How can a nanobody grip a surface that mixes oily side chains with charged and polar ones? Covering the oily groups is generally favorable, but polar groups stripped of their water need new partners. The target here is a type II toxin-antitoxin system RelE/ParE family toxin from Aequorivita, possibly a single domain of it, and the site spans helices and a strand.

Target sequence: MDFNLEFSREADIEFNTIDCFFCAIGVGARFHKDFHLQMMRIQSNPFQFQVRYGDIRIVHLKDFKYSIHYNVVNETITVLRILNQHQSY

Starting nanobody: QVQLQESGGGLVQAGGSLRLSCAASGSISSFFLTGWYRQAPGKLRELVAAITGGGETDYADSVKGRFTISRDNAKNTVYLQMNSLKAEDTAVYYCNAFVRRGRTFRNYWGQGTQVTVSS

In silico complex, binder last:
Amino acid sequence: MDFNLEFSREADIEFNTIDCFFCAIGVGARFHKDFHLQMMRIQSNPFQFQVRYGDIRIVHLKDFKYSIHYNVVNETITVLRILNQHQSY
Amino acid sequence: QVQLQESGGGLVQAGGSLRLSCAASGSISSFFLTGWYRQAPGKLRELVAAITGGGETDYADSVKGRFTISRDNAKNTVYLQMNSLKAEDTAVYYCNAFVRRGRTFRNYWGQGTQVTVSS
């Protein structure tokens, strides 16, 4: 059973910026695939990843140094941020 | 609402070939990602191949050089050409569409088609 999934305004902006960059350097499909794979893991069982701070859980991309920060509220998964793994959160 | 219908599964000898099709009720060039997943008994579902709305492709390492994903935008159909099939390719193959509408994402799945590779 898959939960509904949405981006926060901040994550939408971050995703579009990251996507534009990776597409411009020729690795867009790799980025899309990696992102989708992690989204699929989250959506199939959003609780399999430990809460890291507040109510936020973190999943790392496999081939890219970015992390997906999300929470689960009322059967909705919200991707709150998509941050470079070297960024503070 | 996107509906997906897979076809082309079946029984094939090792070393053989098979072509899967996934017909979509929506415009596949507008989807964020369309792809093929597979699941063998007792194993987790895994991504096999994916194609973006813009036509870029990527593959799992285990199928590179043997499988090819392609599409026909006019027919809203995505294909998976599977060559040099091995016993470990035996699985149910699912078509998936990952569709963005505003700031929401939805996954749509087909019913799955069985691929069985005999030795």

All structures and binding effects described here are computed predictions, not laboratory measurements. Numbering is sequential along each chain and follows no antibody scheme. Each trial makes one replacement in the binder and is compared with the best design so far, initially the starting nanobody.

## Trial 1: Position 98

Problem: Binder Phe98, in CDR3, rests against target Phe35, His36 and Met39. What does F98M do?

Solution: The replacement is predicted to be deleterious and is set aside. Methionine keeps His36 and Met39 but loses Phe35, suggesting that a flexible chain covers this patch less well than a ring.

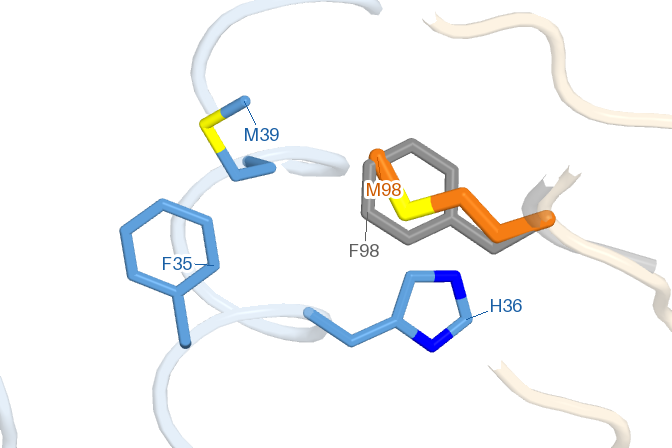
F98M beside Phe35, His36 and Met39, with the old side chain gray, the new one orange and target residues blue. The close-ups each come from a single predicted structure, whose polar contacts are dashed; only those that persist from model to model count as bonds in the text.

## Trial 2: Position 104

Problem: Binder Thr104, in CDR3, only grazes target Leu5 and Glu6. Does T104A matter?

Solution: It is predicted to be neutral, and threonine stays. Alanine brushes the same residues, so the threonine hydroxyl probably contributes little.

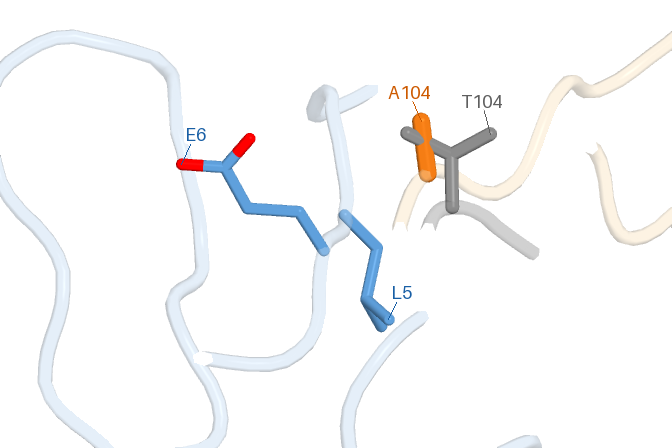
T104A with target Leu5 and Glu6.

## Trial 3: Position 107

Problem: Binder Asn107, in CDR3, hydrogen-bonds to target His36 and Gln43. How does N107L fare?

Solution: This variant is predicted to bind more weakly and is dropped. Leucine lies against Gln43 but cannot form either hydrogen bond, which likely leaves these polar groups less well satisfied.

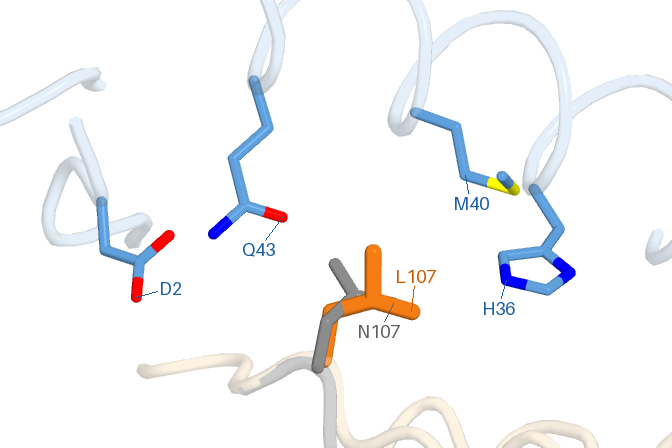
N107L with target Asp2, His36, Met40 and Gln43.

## Trial 4: Position 105

Problem: Binder Phe105, in CDR3, makes a backbone-to-backbone hydrogen bond with target Leu5 and presses against Leu5 and Phe7. What follows from F105V?

Solution: It is expected to reduce affinity and is not kept. Valine preserves those contacts, but binder Phe32 and Phe98 both lose target Phe35, and binder Asn107 loses its bond to target His36. A large ring may support the surrounding packing.

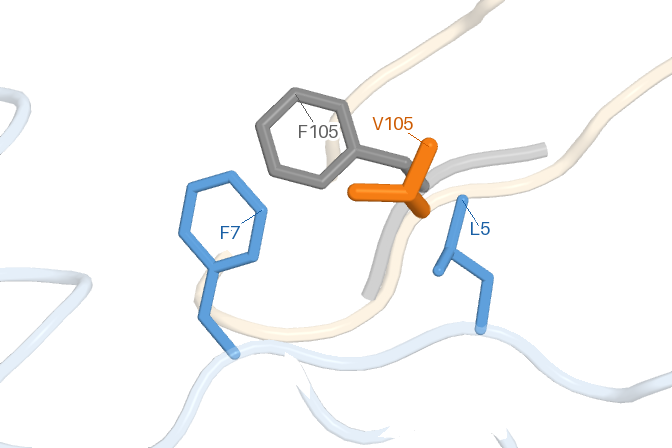
F105V with target Leu5 and Phe7.

## Trial 5: Position 107

Problem: N107D puts a carboxylate in place of the binder amide that bonds to target His36 and Gln43. What is the effect?

Solution: The design is predicted to bind far more tightly and becomes the best design so far. Asp107 hydrogen-bonds to His36 and lies against it, though the Gln43 bond is absent in this model. Binder Phe98 also reaches target Leu5, and binder Arg100 reaches target Phe7. A carboxylate may be a stronger partner for histidine, especially a protonated one, which would fit the loss seen with leucine.

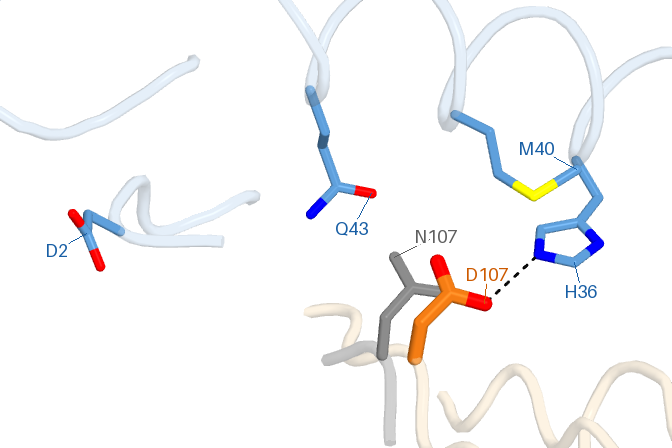
N107D with target Asp2, His36, Met40 and Gln43.

## Trial 6: Position 103

Problem: Binder Arg103, in CDR3, hydrogen-bonds to the backbone of target Phe7, partly through its own backbone, and lies along Phe7, Ser8, Arg9 and Asp12. What does R103D change?

Solution: Predicted to be deleterious, it is discarded. Aspartate touches only Asp12, and the bonds to Phe7 vanish. A short, acidic side chain seems ill suited to a stretch that includes acidic target residues.

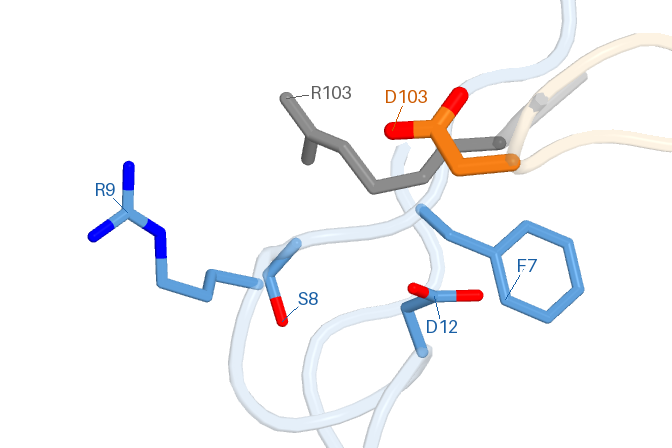
R103D with target Phe7, Ser8, Arg9 and Asp12.

## Trial 7: Position 105

Problem: Binder Phe105 now contacts target Leu5, Phe7 and Phe35, and keeps its backbone bond to Leu5. How does F105K compare?

Solution: It is expected to reduce affinity sharply, so phenylalanine remains. The complex cannot be modelled reliably, leaving the new contacts unknown. Burying a charge among oily side chains is a plausible cause.

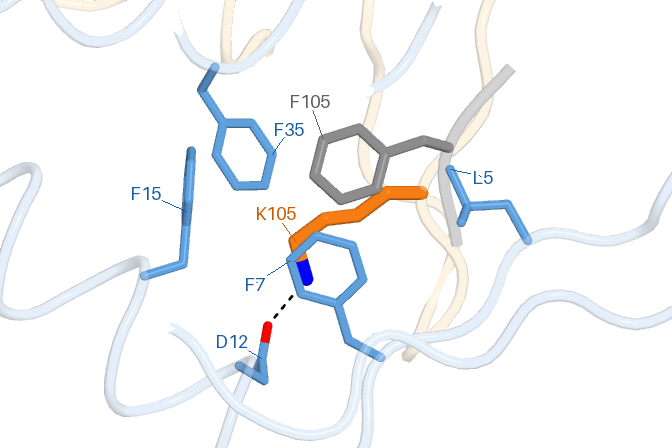
F105K with target Leu5, Phe7, Asp12, Phe15 and Phe35.

## Trial 8: Position 98

Problem: Binder Phe98 now touches target Leu5, Phe35, His36 and Met39. What happens with F98T?

Solution: Much weaker binding is predicted, and the replacement is rejected. Threonine touches and hydrogen-bonds to His36 but loses the other partners. As with methionine, the likely cost is lost hydrophobic coverage, which a hydrogen bond does not repay.

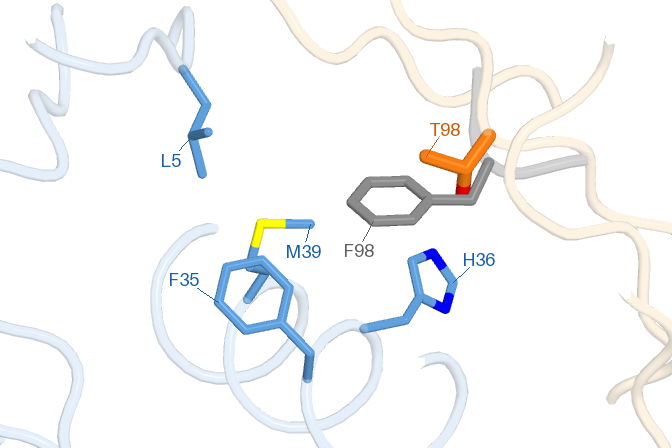
F98T with target Leu5, Phe35, His36 and Met39.

## Trial 9: Position 33

Problem: Binder Leu33, in CDR1, sits against target His32, Lys33 and His36. What does L33R bring?

Solution: It is predicted to be beneficial and joins N107D in the best design so far. Arginine retains these contacts and adds a hydrogen bond to His36, while binder Tyr37 loses its own bond to that histidine. Binder Arg100 and Phe105 gain contact with target Phe15. A long chain with a polar tip can both pack and bond, which may outweigh the like charge of target Lys33.

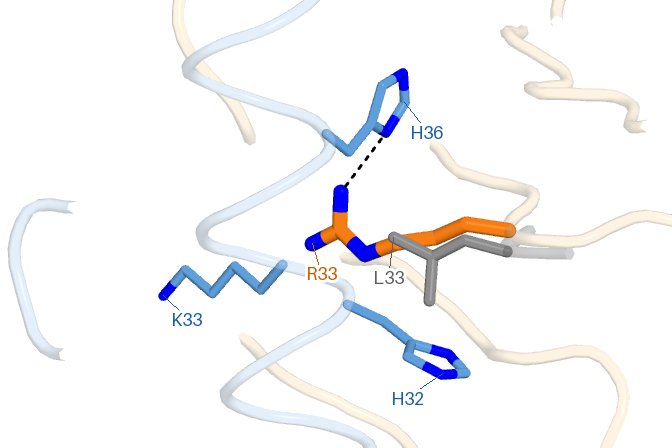
L33R with target His32, Lys33 and His36.

## Trial 10: Position 57

Problem: Binder Thr57, in CDR2, has no lasting contact with the target. Does T57G have an effect?

Solution: The predicted effect is neutral, and threonine is retained. Glycine makes no stable contact either, consistent with a position outside the interface.

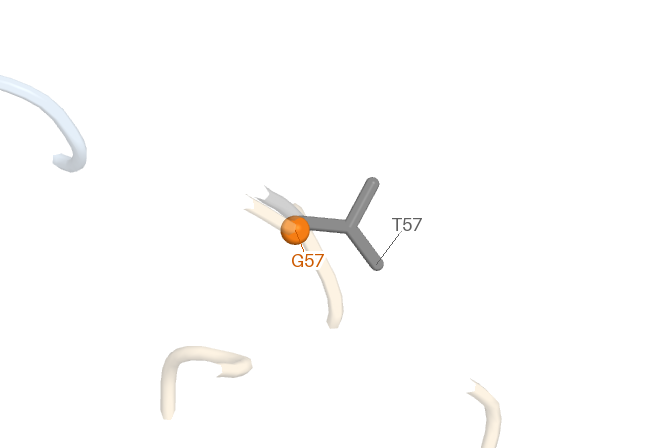
T57G, with no target residue near enough to draw.

## Trial 11: Position 52

Problem: Binder Thr52, in CDR2, rests on target Ala29. What comes of T52R?

Solution: The replacement is predicted to be strongly deleterious and is abandoned. No trustworthy binding arrangement emerges, so contacts cannot explain the result. Arginine may be too long, or its charge unwelcome, so close to the target helix.

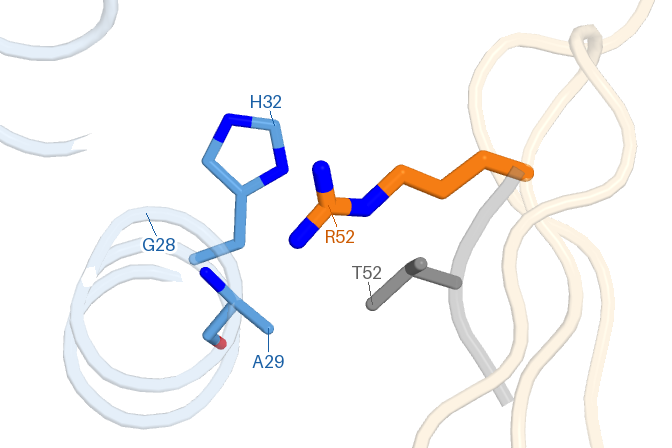
T52R with target Gly28, Ala29 and His32.

## Trial 12: Position 33

Problem: Binder Arg33 lies against target His32, Lys33 and His36 and hydrogen-bonds to His36. How does the charge reversal R33E fare?

Solution: It is predicted to bind more weakly, so arginine stays. Glutamate hydrogen-bonds to His36 and the backbone of target Lys33, but the packing is gone, as are the target Phe15 contacts of binder Arg100 and Phe105. Covering the helix seems to matter more than opposing the lysine's charge.

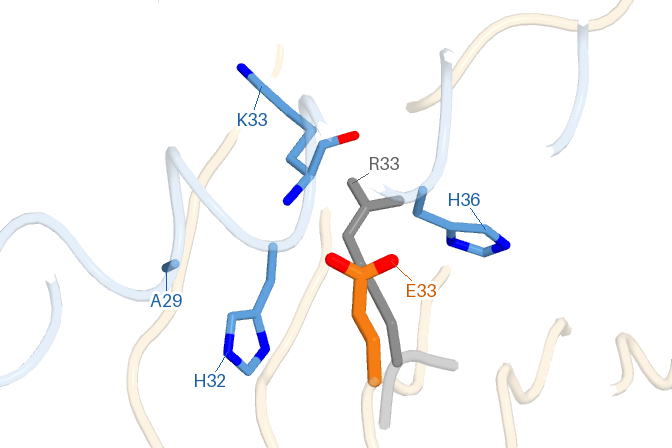
R33E with target Ala29, His32, Lys33 and His36.

## Trial 13: Position 32

Problem: Binder Phe32, in CDR1, nestles against target Phe15, His32 and Phe35. What does F32L do?

Solution: Leucine is expected to reduce affinity and is not adopted. It merely skims His32, and binder Arg100 and Phe105 lose target Phe15. It probably lacks the reach and flat face to fill this aromatic cluster.

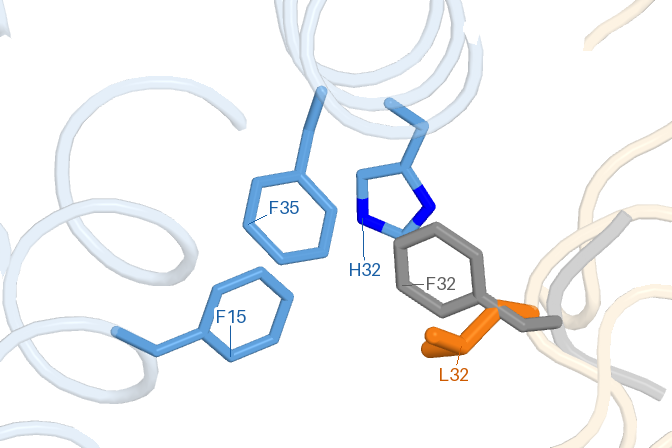
F32L with target Phe15, His32 and Phe35.

## Trial 14: Position 105

Problem: Binder Phe105 now packs against target Leu5, Phe7, Phe15 and Phe35, with its backbone bonded to Leu5. What is the result of F105W?

Solution: It is expected to enhance affinity and is carried forward with L33R+N107D. Tryptophan keeps the same partners and backbone bond, and binder Phe98 regains target Leu5. The broader ring likely fills this hydrophobic patch more completely, in keeping with the losses for valine and lysine.

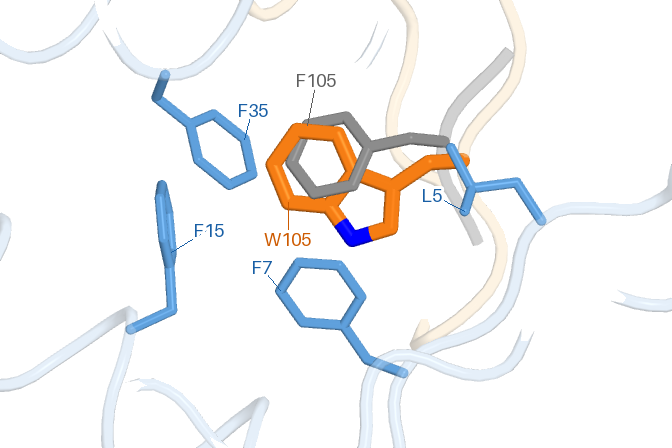
F105W with target Leu5, Phe7, Phe15 and Phe35.

## Trial 15: Position 56

Problem: Binder Glu56, in CDR2, touches target Ala29 and hydrogen-bonds to its backbone. What does E56P change?

Solution: Predicted binding is about the same, and glutamate remains. Proline loses the bond and scarcely meets Ala29, suggesting that this contact is worth little, perhaps because water can substitute for it.

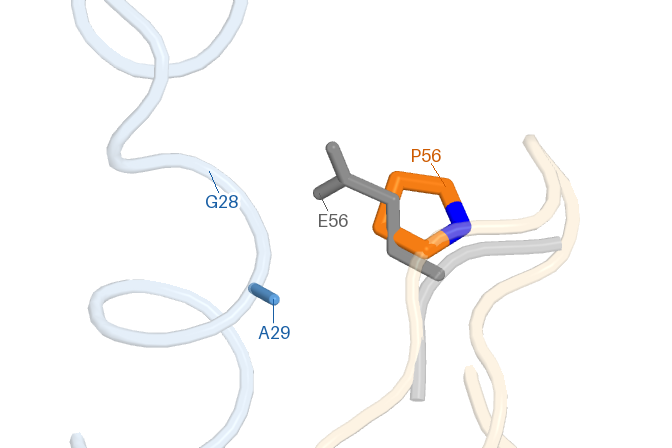
E56P with target Gly28 and Ala29.

## Trial 16: Position 103

Problem: Binder Arg103 still bonds to the backbone of target Phe7 and lies along Phe7, Ser8, Arg9 and Asp12. How does R103D behave with Arg33 and Trp105 now in the binder?

Solution: This time it is predicted to bind much more weakly, and it is again discarded. The backbone-to-backbone bond with Phe7 survives, but the packing disappears and aspartate sits near target Glu6. Repulsion between the acids probably adds to the cost of a short side chain.

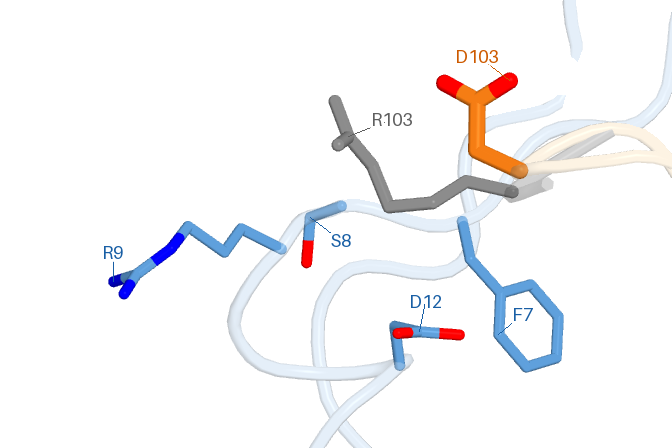
R103D with target Phe7, Ser8, Arg9 and Asp12.

## Trial 17: Position 103

Problem: R103M puts an uncharged chain where binder Arg103 runs along target Phe7, Ser8, Arg9 and Asp12. How does it compare?

Solution: Methionine is predicted to be neutral, so arginine is kept. The new residue holds the backbone-to-backbone bond with Phe7 and packs against Phe7, Arg9 and Asp12. Taken with the aspartate results, this suggests that length and avoiding negative charge matter more than being positive.

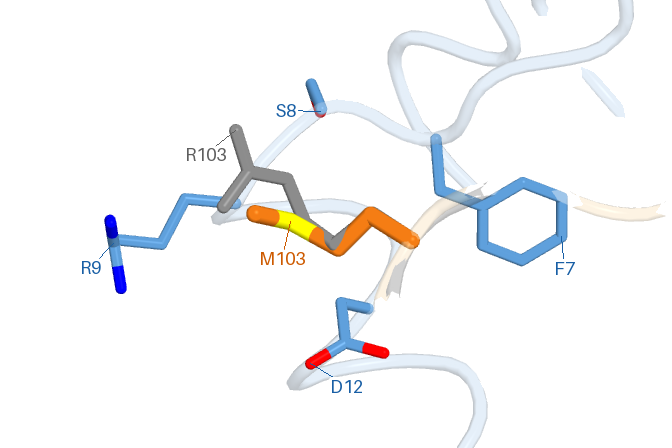
R103M with target Phe7, Ser8, Arg9 and Asp12.

## Trial 18: Position 102

Problem: Binder Gly102, in CDR3, makes only glancing contact with target Asp12. What does G102K do?

Solution: The replacement is predicted to be neutral and is not taken up. Lysine likewise just brushes Asp12 and forms no salt bridge, so it probably points into solvent.

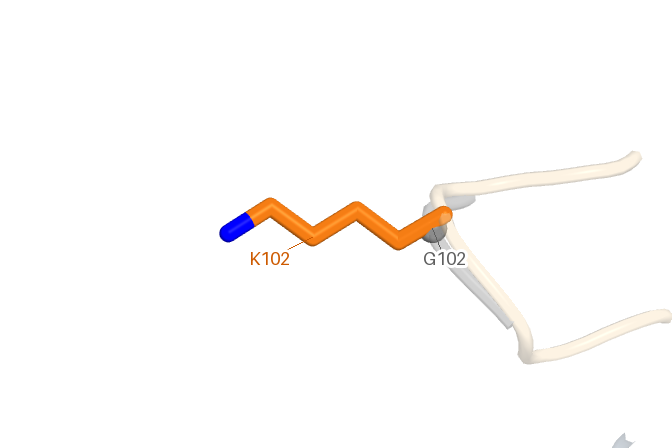
G102K, with no target residue close enough to show.

## Trial 19: Position 52

Problem: Binder Thr52 now rests on target Ala29 and His32. What is the effect of T52I?

Solution: Affinity is expected to stay about the same, and threonine remains. Isoleucine touches the same residues. Given the arginine result, the position appears to suit a compact, uncharged side chain, with or without a hydroxyl.

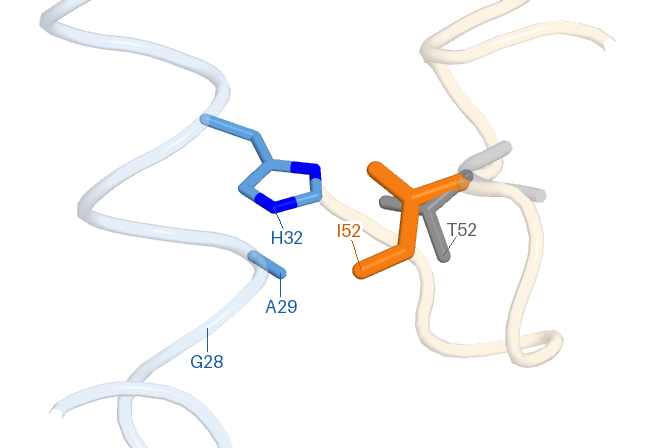
T52I with target Gly28, Ala29 and His32.

## The resulting design

The best design overall is L33R+F105W+N107D. It is predicted to bind far more tightly than the starting nanobody, and its interface is modelled with confidence.

Final nanobody: QVQLQESGGGLVQAGGSLRLSCAASGSISSFFRTGWYRQAPGKLRELVAAITGGGETDYADSVKGRFTISRDNAKNTVYLQMNSLKAEDTAVYYCNAFVRRGRTWRDYWGQGTQVTVSS

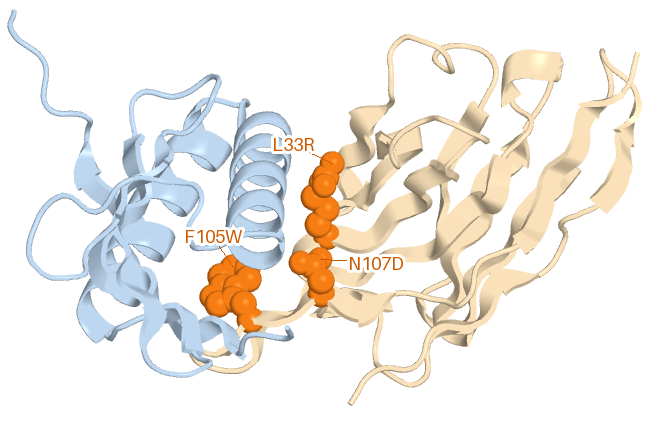
The final complex, with the target pale blue, the binder pale orange and the side chains that differ from the start as orange spheres.

## What this target wants from a binder

The predictions favor aromatic rings over the target's hydrophobic patch of Leu5, Phe7, Phe15, Phe35 and Met39: phenylalanine at binder positions 32 and 98, and tryptophan at 105. Around target His36, they favor aspartate at binder position 107, which also bonds to target Gln43 in the final model, and arginine at binder position 33, which both packs and hydrogen-bonds.

Along the target strand, the backbones of binder residues 103 and 105 pair with Phe7 and Leu5, and position 103 suits a long side chain such as arginine or methionine. Binder Arg100 forms a modelled salt bridge with target Asp12 and a hydrogen bond to Asn16, though no trial tests it. Binder positions 56, 57, 102 and 104 tolerate the replacements tried without gain, and 52 accepts threonine or isoleucine.

The predictions argue against shrinking the binder's aromatic residues, and against lysine at 105, arginine at 52, leucine at 107 and the acids tried at 33 and 103.